# Exploring a nanobody interface on tRNA pseudouridine(55) synthase

The surface this nanobody covered on bacterial tRNA pseudouridine(55) synthase was mostly loops, with a few helical segments and a short stretch of strand. It mixed aromatic rings and prolines with charges of both signs. Every structure and outcome here came from computational prediction, and nothing was measured.

Target sequence: MVLNIYKPLGWTPLQALDALRKVRPELQDAKMTYAGRLDPMAEGVLVVLVGEAVHTKEEYTKLDKTYEADIMFGIGTDTHDLLGMPTIRAAQKITNEQLEEAIKNMHGEKEYAFPIYSSKPVEGKPLFQWARENRMHEIKTPTRLMCVQSMRVIERRSVTGLALQDVIKKNIGNVAGDFRQEAIVAQWNALLGEKEKEIFDVVRVTVQCGSGTYIRTLAHTIGRQLGADAILARLVRTSVGPYAIGDSLRFDNKKQVEDANDSK

Starting nanobody: QVQLVESGGGLVQPGGSLRLSCAASGFEFELASMNWYRQVPGQGLEWVTSIDEYGGKYYADSVKGRFTVSRDNPKSTVSLQMNSLKPEDTGVYYCMAFNIYLRDEDHWGQGTQVTVSS

Computed backbone of the complex, before any changes:
């Protein structure tokens, strides 16, 4: 059995499987896995494999994906999303023409640097070990191929530092589990407290891409092409192959869960 | 409490096989890169293999083609199948978890002894 569920913001995929077991008693003891992870700060389509279907995980993991993503400029984090320790660096104003050119440059099959906290080995040890030892200057960061079939800007907006503080508190406050949220929120508040009137540029894009494409890496790369730090402020997976977000089973209030379980 | 418990070590003849297992608890296992290191007598810790949070597998050159790493996220376990073992593979094997969201916290197991001797 293959299910299309909506993973809420702030949950891990396994937490979504646990919730599914609770609202679908027939699945309490079933074998279950998911195909294609979502980060805590990501939400949307999660493909769940039940029973004998768990053995087809690789097939579903290879499916193409679509996303809606918000890219925020002028801020960096060590995770390249909101759930990380922030830094703020001065950024030049970005014209619409510059943004459109950077987006155009993302199309196709291209090489991207591995994130420095990845497991990709260099000279006999994982890249994250080089990064923790502050020895990244002794190596050449390896690259990987990712394929962007389409990327389009659908909205551009500005947020103040004050408004961003509220967004950070709300979104990180929804994260389940221990991700050091208290320390992260404190650092965000410390940095933004001196920048309440500062304007941060946020661009919403749609992305169609192959499996193994890290949207956080695309956001970071767009920022570098524009001479700015950039992170994902929002990520929604809108489809996995034929599985669309409009058909996803949701864990909203009790009423929706009860209706989903009423199968006669 | 974070725990990593290795098992499956032992004494084996050259050319033999062993399967190591690491059972994890007390943290967000699916978000962690899972790693095997070994302590060879008289040397520092040596990285052996990793399986990242995306399922990507990486091997040191000395074990490539002989060792296979895998993970089972629902069961919070990682396994290392070691084939065609050599005396040079002798050491204490440690399971280690790295999580980018908690990057200042490394979690290590107690280790399991692997001895390859005739």
């Amino acid at each position: 059995m293959v299910l299309n569920i909506y993973k809420p913001l702030g949950w891990t995929p396994l937490q979504a499987l646990d919730a599914l077991r609770k609202v679908r008693p027939e699945l309490q003891d079933a074998k279950m896995t998911y195909a294609g992870r979502l980060d805590p700060m990501a939400e949307g389509v999660l493909v769940v494999l039940v029973g004998e279907a768990v053995h087809t995980k690789e097939e579903y993991t290879k499916l193409d994906k679509t996303y809606e993503a918000d890219i925020m400029f002028g801020i960096g984090t060590d995770t390249h999303d909101l759930l990380g320790m922030p830094t703020i660096r001065a950024a030049q104003k970005i014209t619409n023409e510059q943004l459109e050119e950077a987006i155009k440059n993302m199309h196709g099959e291209k090489e991207y640097a591995f994130p420095i906290y990845s497991s990709k080995p260099v000279e006999g040890k994982p890249l994250f070990q080089w990064a923790r030892e502050n020895r990244m200057h002794e190596i050449k960061t390896p690259t990987r191929l990712m394929c962007v079939q389409s990327m389009r800007v659908i909205e551009r907006r500005s947020v103040t530092g004050l408004a961003l503080q509220d967004v950070i508190k709300k979104n990180i406050g929804n994260v389940a589990g221990d991700f050091r949220q208290e320390a992260i929120v404190a650092q965000w508040n410390a940095l933004l407290g001196e920048k309440e009137k500062e304007i941060f540029d946020v661009v919403r894009v749609t992305v169609q891409c192959g499996s193994g494409t890290y949207i956080r890496t695309l956001a970071h790369t767009i920022g570098r092409q524009l001479g700015a730090d950039a992170i994902l402020a929002r990520l929604v997976r809108t489809s996995v192959g034929p599985y669309a977000i409009g058909d996803s089973l949701r864990f909203d209030n009790k009423k929706q869960v009860e209706d989903a379980n009423d199968s006669k | 409490q974070v725990q990593l418990v290795e098992s499956g070590g032992g004494l084996v003849q050259p050319g033999g096989s062993l399967r190591l297992s690491c059972a994890a608890s007390g943290f967000e296992f699916e978000l962690a890169s899972m790693n095997w290191y070994r302590q060879v007598p008289g040397q520092g810790l040596e990285w052996v293999t990793s399986i990242d949070e995306y399922g990507g597998k990486y091997y040191a050159d000395s074990v490539k083609g002989r060792f296979t790493v895998s993970r089972d996220n629902p069961k919070s376990t990682v396994s290392l199948q070691m084939n065609s073992l050599k005396p040079e593979d002798t050491g204490v094997y440690y399971c280690m978890a790295f999580n980018i969201y908690l990057r200042d916290e490394d979690h290590w197991g107690q280790g399991t002894q692997v001895t390859v001797s005739s």

A script chose the changes, and each candidate was compared with the parent sequence, the best design up to that point. Numbering runs sequentially along each chain, without an antibody scheme.

## Leucine 31 to tryptophan, glutamate 105 to tryptophan

In the binder's CDR1 loop, Leu31 rested against target Thr12, Pro40 and Phe179, while Glu105 in CDR3 had no steady partner. The candidate ranked about level with the parent sequence and was set aside. Trp31 also reached target Arg37 and Asp39, without evident benefit, and Trp105 stayed unengaged.

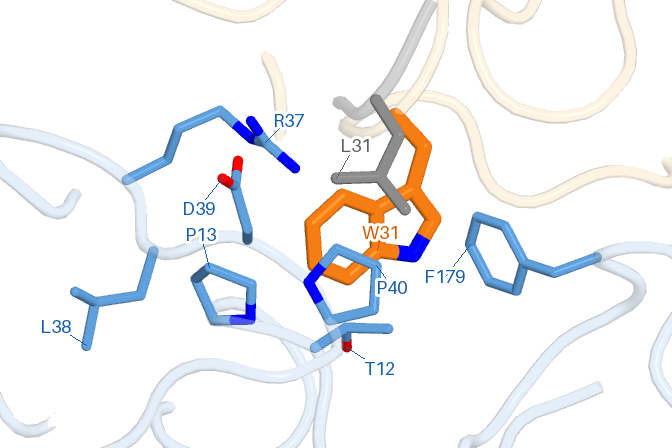
Leucine 31 to tryptophan near target Thr12, Pro40 and Phe179, with the old side chain gray, the new one orange and target residues blue. Here and below, any dashes link polar atoms that lie close in one sampled model; a bond that most other predictions lack is treated as absent in the text.

## Serine 50 to asparagine, isoleucine 100 to proline

Ser50 in CDR2 grazed target Ser119 and Pro126, and Ile100 in CDR3 lay against Thr79 and Tyr117. Predicted binding hardly moved, and neither change was kept. Asn50 hydrogen-bonded to the target's Ser119 backbone while Pro100 only brushed Tyr117, so gains and losses may have cancelled.

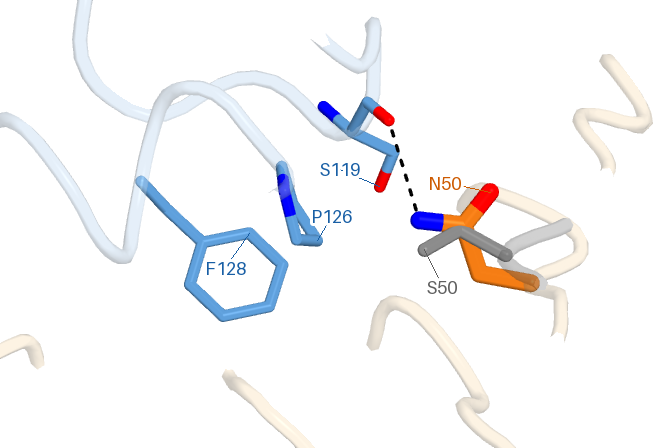
Serine 50 to asparagine beside target Ser119, Pro126 and Phe128.

## Serine 50 to glutamate, glutamate 105 to proline

This candidate replaced the binder's lightly engaged Ser50 and idle Glu105. It ranked far worse. Glu50 hydrogen-bonded to target Ser119, but binder Asn35, Tyr37 and Trp47 lost their respective contacts with Phe128, Gln129 and Pro126. Crowding at position 50 was plausible, although the proline could have contributed.

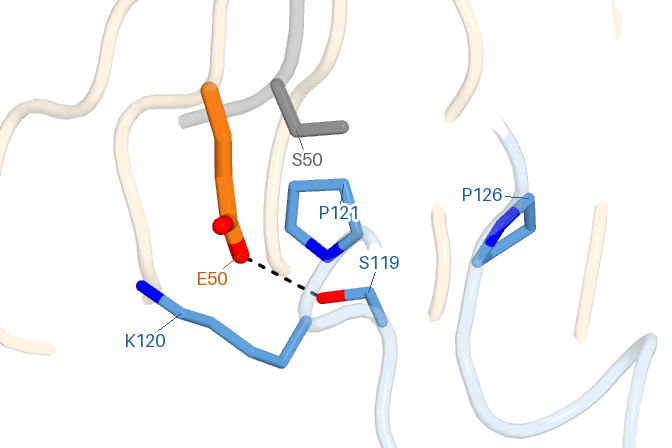
Serine 50 to glutamate beside target Ser119, Pro121 and Pro126.

## Glutamate 30 to aspartate

Glu30 in CDR1 lay across target Pro13 and hydrogen-bonded to Thr12, Tyr34 and the Leu14 backbone. Shortening it was predicted to strengthen binding, and this became the parent sequence. Asp30 kept the bonds to Tyr34 and Leu14, while binder framework residues Asn73 and Pro74 settled against target Leu14 and Thr33. The shorter acid probably let the surfaces draw closer.

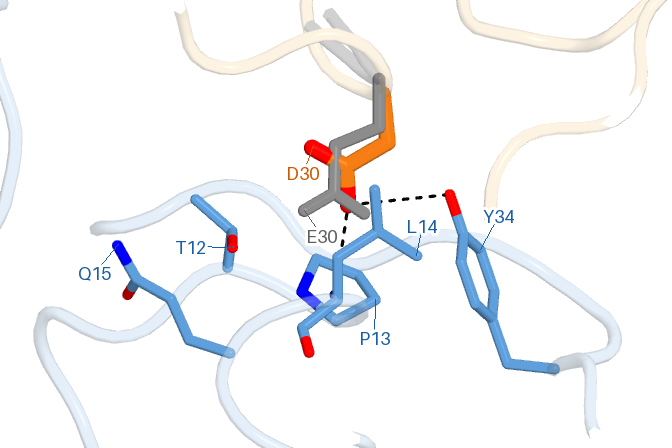
Glutamate 30 to aspartate near target Thr12, Leu14 and Tyr34.

## Serine 50 to leucine

The binder's Ser50, still skimming target Ser119 and Pro126, was now changed alone. The result was computed to be strongly unfavorable. Leu50 pressed on both residues, but binder Asn35 came off Phe128 and binder Tyr58 off Ser119. A bulky side chain here seemed to displace its neighbors.

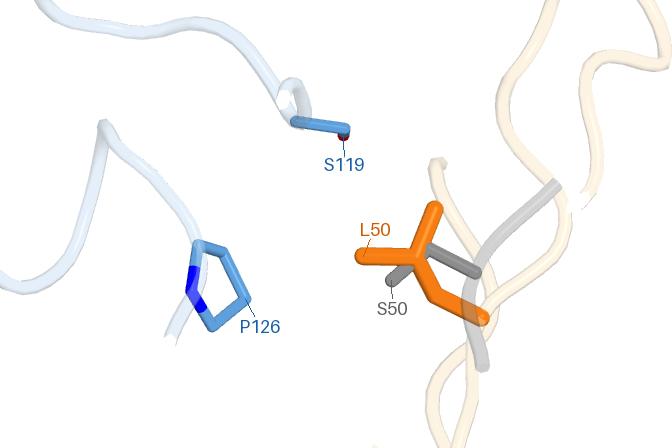
Serine 50 to leucine with target Ser119 and Pro126.

## Serine 50 to glutamine, leucine 102 to lysine

Binder Ser50 sat near target Ser119, and Leu102 in CDR3 leaned on Asp178. Together the changes were predicted to impair binding severely. Lys102 formed a salt bridge with Asp178 and Gln50 bonded to the Ser119 backbone, yet binder Asn35 and Tyr58 lost the same contacts as with Leu50. That resemblance suggested crowding, though the lysine's effect was not isolated.

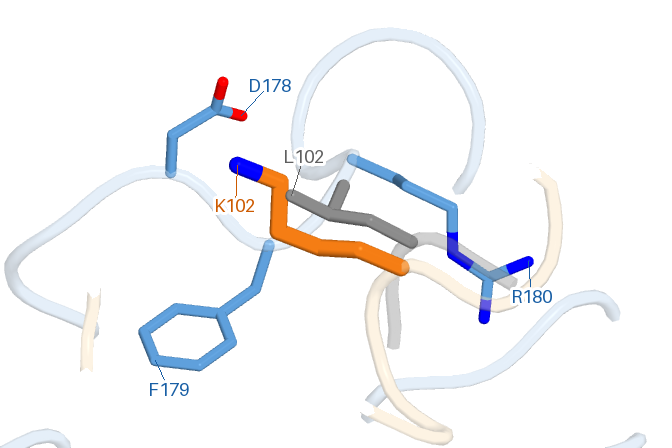
Leucine 102 to lysine near target Asp178, Phe179 and Arg180.

## Glutamate 53 to arginine

Glu53 in CDR2 lay alongside target Arg37. With its charge reversed, the candidate ranked worse. Arg53 gained a salt bridge to target Asp39 but approached Arg216, and binder Tyr54 lost a hydrogen bond to Arg37. Repulsion among the arginines may have outweighed the new attraction.

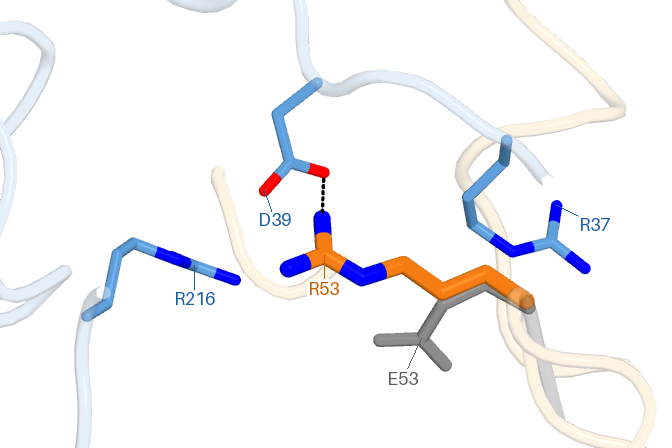
Glutamate 53 to arginine among target Arg37, Asp39 and Arg216.

## Tyrosine 101 to serine

Tyr101 in CDR3 nestled among target Thr79, Leu83 and Phe179, with its backbone bonded to Arg180. The change was predicted to weaken binding. Ser101 retained only the Phe179 contact, presumably because it was too small to span this largely nonpolar patch.

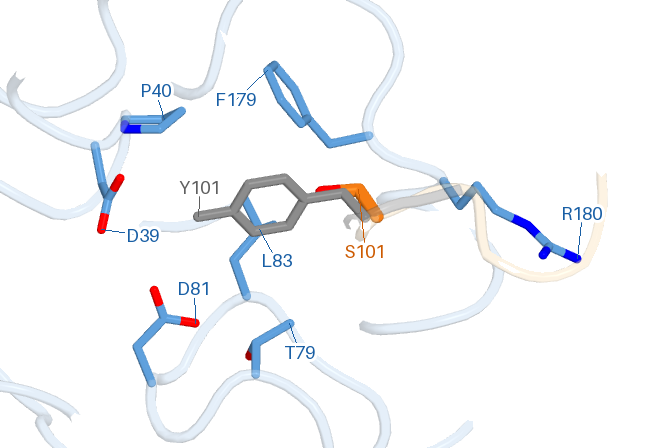
Tyrosine 101 to serine near target Thr79, Leu83 and Phe179.

## Tyrosine 58 to serine, phenylalanine 98 to tyrosine

Tyr58 in CDR2 covered target Ser119, Lys120 and Pro121, while Phe98 in CDR3 met Tyr117, Phe128 and Arg132. This pair ranked much worse. Tyr98 kept those partners and bonded to the Tyr117 backbone, but Ser58 reached only Pro121, and binder Asn35 left Phe128. Losing the ring at 58 was a likely cause, though neither change was tested alone.

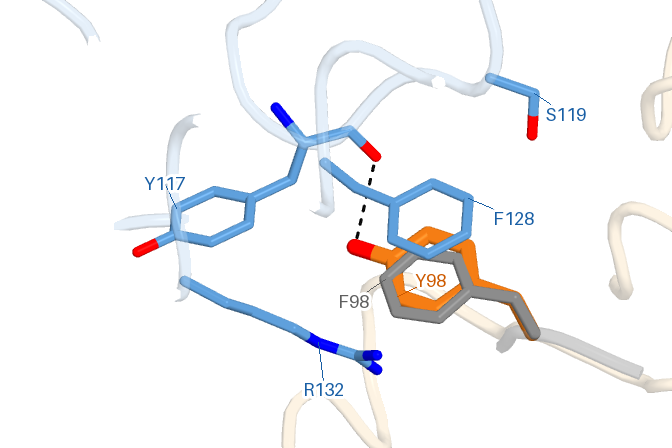
Phenylalanine 98 to tyrosine beside target Tyr117, Phe128 and Arg132.

## Leucine 31 to tyrosine

Binder Leu31 still touched target Thr12, Pro40 and Phe179. Tyrosine was computed to be roughly neutral and was not retained. It spread onto target Pro13, Arg37 and Asp39 and bonded to the Leu38 backbone, but contacts lost by binder Asn73 and Ile100 may have offset this.

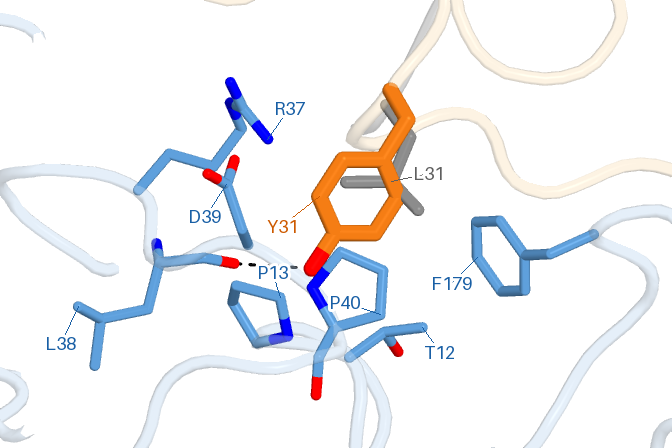
Leucine 31 to tyrosine near target Arg37, Leu38 and Pro40.

## Leucine 31 to glutamate, arginine 103 to proline

Binder Leu31 changed again, along with Arg103 in CDR3, which bridged to target Asp78 and bonded to Tyr117 but sat near the positive Arg180. The candidate ranked better, and both changes were carried forward. Glu31 preserved leucine's contacts and added a salt bridge to target Arg37, despite nearby Asp39. Pro103 fitted against Tyr117 and Arg180, its backbone bonding to target Arg132. The new charge pair, relieved repulsion or both could have helped.

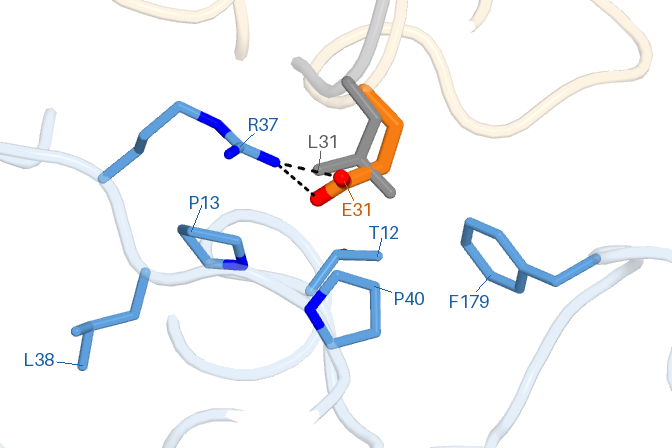
Leucine 31 to glutamate near target Thr12, Arg37 and Phe179.

## Glutamate 105 to lysine

The binder's Glu105 made only glancing contact with target Arg132. Reversing its charge left predicted binding essentially unchanged, so the parent sequence stood. Lys105 formed a salt bridge with target Asp178, perhaps worth little because water competes for surface charges.

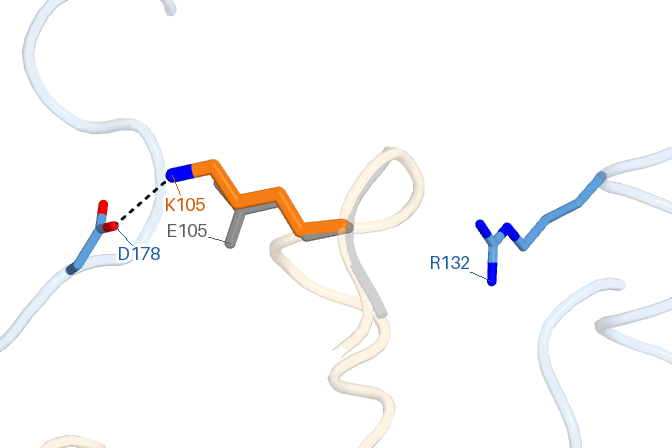
Glutamate 105 to lysine with target Arg132 and Asp178.

## Glutamate 28 to aspartate

Glu28 in CDR1 touched target Thr12, Gly177 and Phe179 and hydrogen-bonded to Gln15. The shorter acid ranked about the same and was not adopted. Asp28 gave up only Gly177, apparently a dispensable contact.

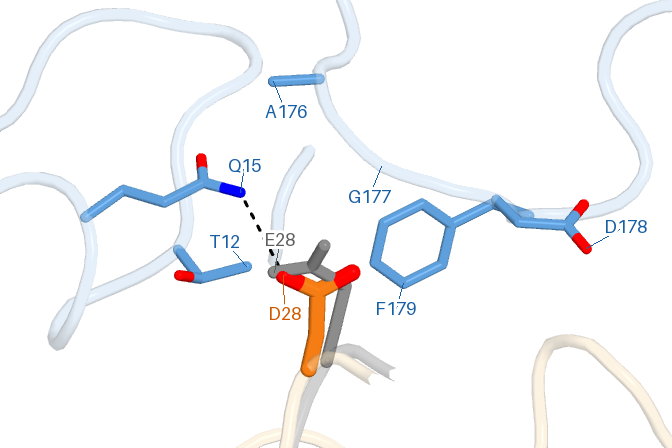
Glutamate 28 to aspartate near target Gln15, Gly177 and Phe179.

## Glutamate 28 to aspartate, isoleucine 100 to proline

The same shortening was paired with a change at binder Ile100, which rested on target Tyr117. This combination was predicted to improve binding and became the parent sequence. Asp28 behaved as before, and Pro100 merely grazed target Thr79 and Tyr117, so the contacts did not explain the gain. Since Asp28 alone was neutral, proline may have helped in this setting by stiffening CDR3.

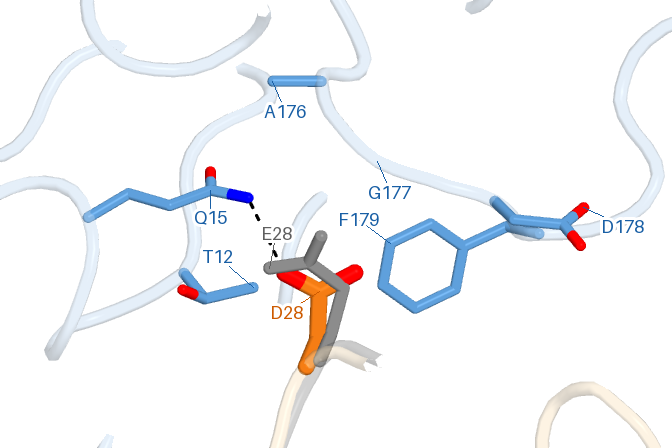
Glutamate 28 to aspartate beside target Thr12, Gln15 and Phe179.

## Aspartate 28 to proline

Binder Asp28 met target Thr12 and Phe179 and bonded to Gln15. Proline made little difference to the ranking and was not kept. It held only Phe179, suggesting that the other contacts mattered little.

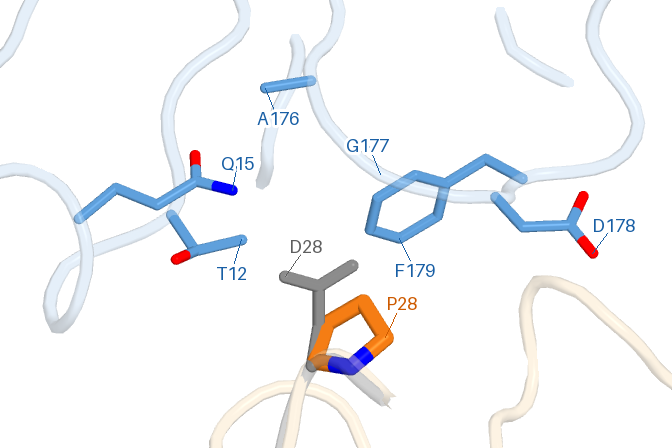
Aspartate 28 to proline near target Thr12, Gln15 and Phe179.

## Aspartate 28 to glutamate, aspartate 30 to phenylalanine

Binder Asp28 bonded to target Gln15, and binder Asp30 to the Leu14 backbone. Replacing both was computed to be unfavorable. Those bonds disappeared, leaving Glu28 against target Gly177 and Phe179, and Phe30 against Thr12 and Pro13. Glutamate had been tolerated at 28, so the likelier cause was phenylalanine, whose ring could not replace the acid's hydrogen bond.

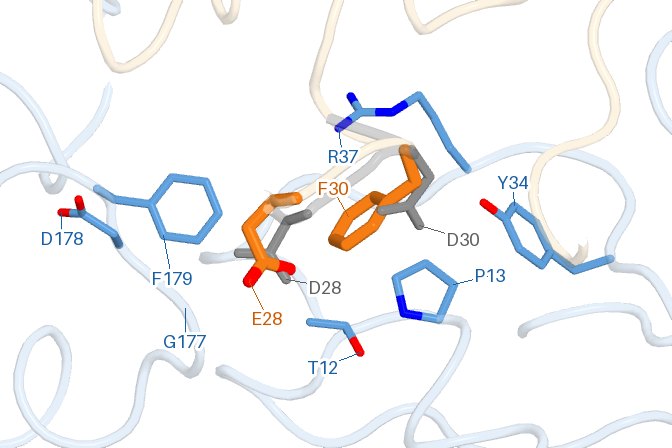
Aspartate 28 to glutamate and aspartate 30 to phenylalanine near target Thr12, Pro13 and Phe179.

## Leucine 102 to asparagine

Binder Leu102 now lay against target Phe179 and Arg180. The candidate ranked on a par with the parent sequence, which stayed in place. Asn102 touched only Arg180, and binder Asp106 lost its packing against target Arg132, both apparently at little cost.

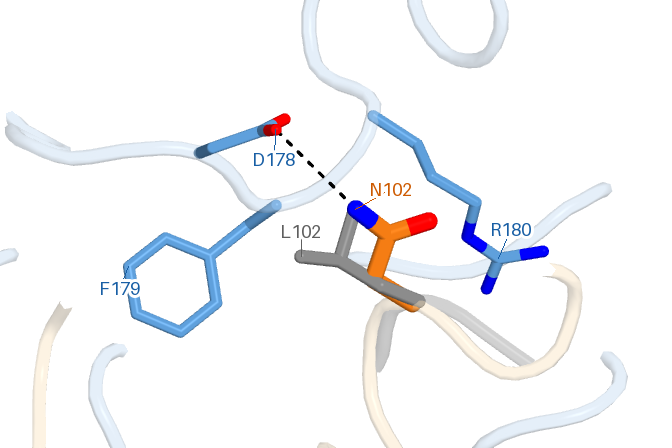
Leucine 102 to asparagine beside target Asp178, Phe179 and Arg180.

## The final design and what the predictions favor

The best design ranked far better than the start. It combined glutamate 28 to aspartate, glutamate 30 to aspartate, leucine 31 to glutamate, isoleucine 100 to proline and arginine 103 to proline, and its interface was predicted with confidence.

Final nanobody: QVQLVESGGGLVQPGGSLRLSCAASGFDFDEASMNWYRQVPGQGLEWVTSIDEYGGKYYADSVKGRFTVSRDNPKSTVSLQMNSLKPEDTGVYYCMAFNPYLPDEDHWGQGTQVTVSS

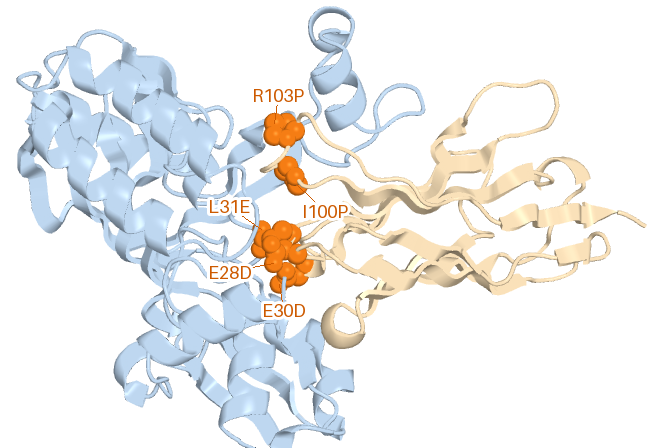
The final complex, with the target pale blue, the binder pale orange and side chains that differ from the start as orange spheres.

Against this target, the predictions favor well-placed acids on the binder: a short one at 30 for the target's Leu14 backbone, and glutamate at 53 beside Arg37. Glutamate at 31 and prolines at 100 and 103 also appear suitable, though each helped only as part of a pair.

They also favor keeping the binder's aromatic contacts, most clearly Tyr101 against target Thr79, Leu83 and Phe179, and probably Tyr58 over Ser119 to Pro121. Binder Trp47 and Phe98 covered neighboring surface. Position 50 is best left small and polar, with binder Asn35 against target Phe128, a contact lost in every steep decline.

Binder positions 28, 102 and 105 tolerated some variety, and larger rings at 31 brought no evident gain. The predictions argue against bulky or long side chains at 50, arginine at 53, a small residue at 101 and probably a ring at 30.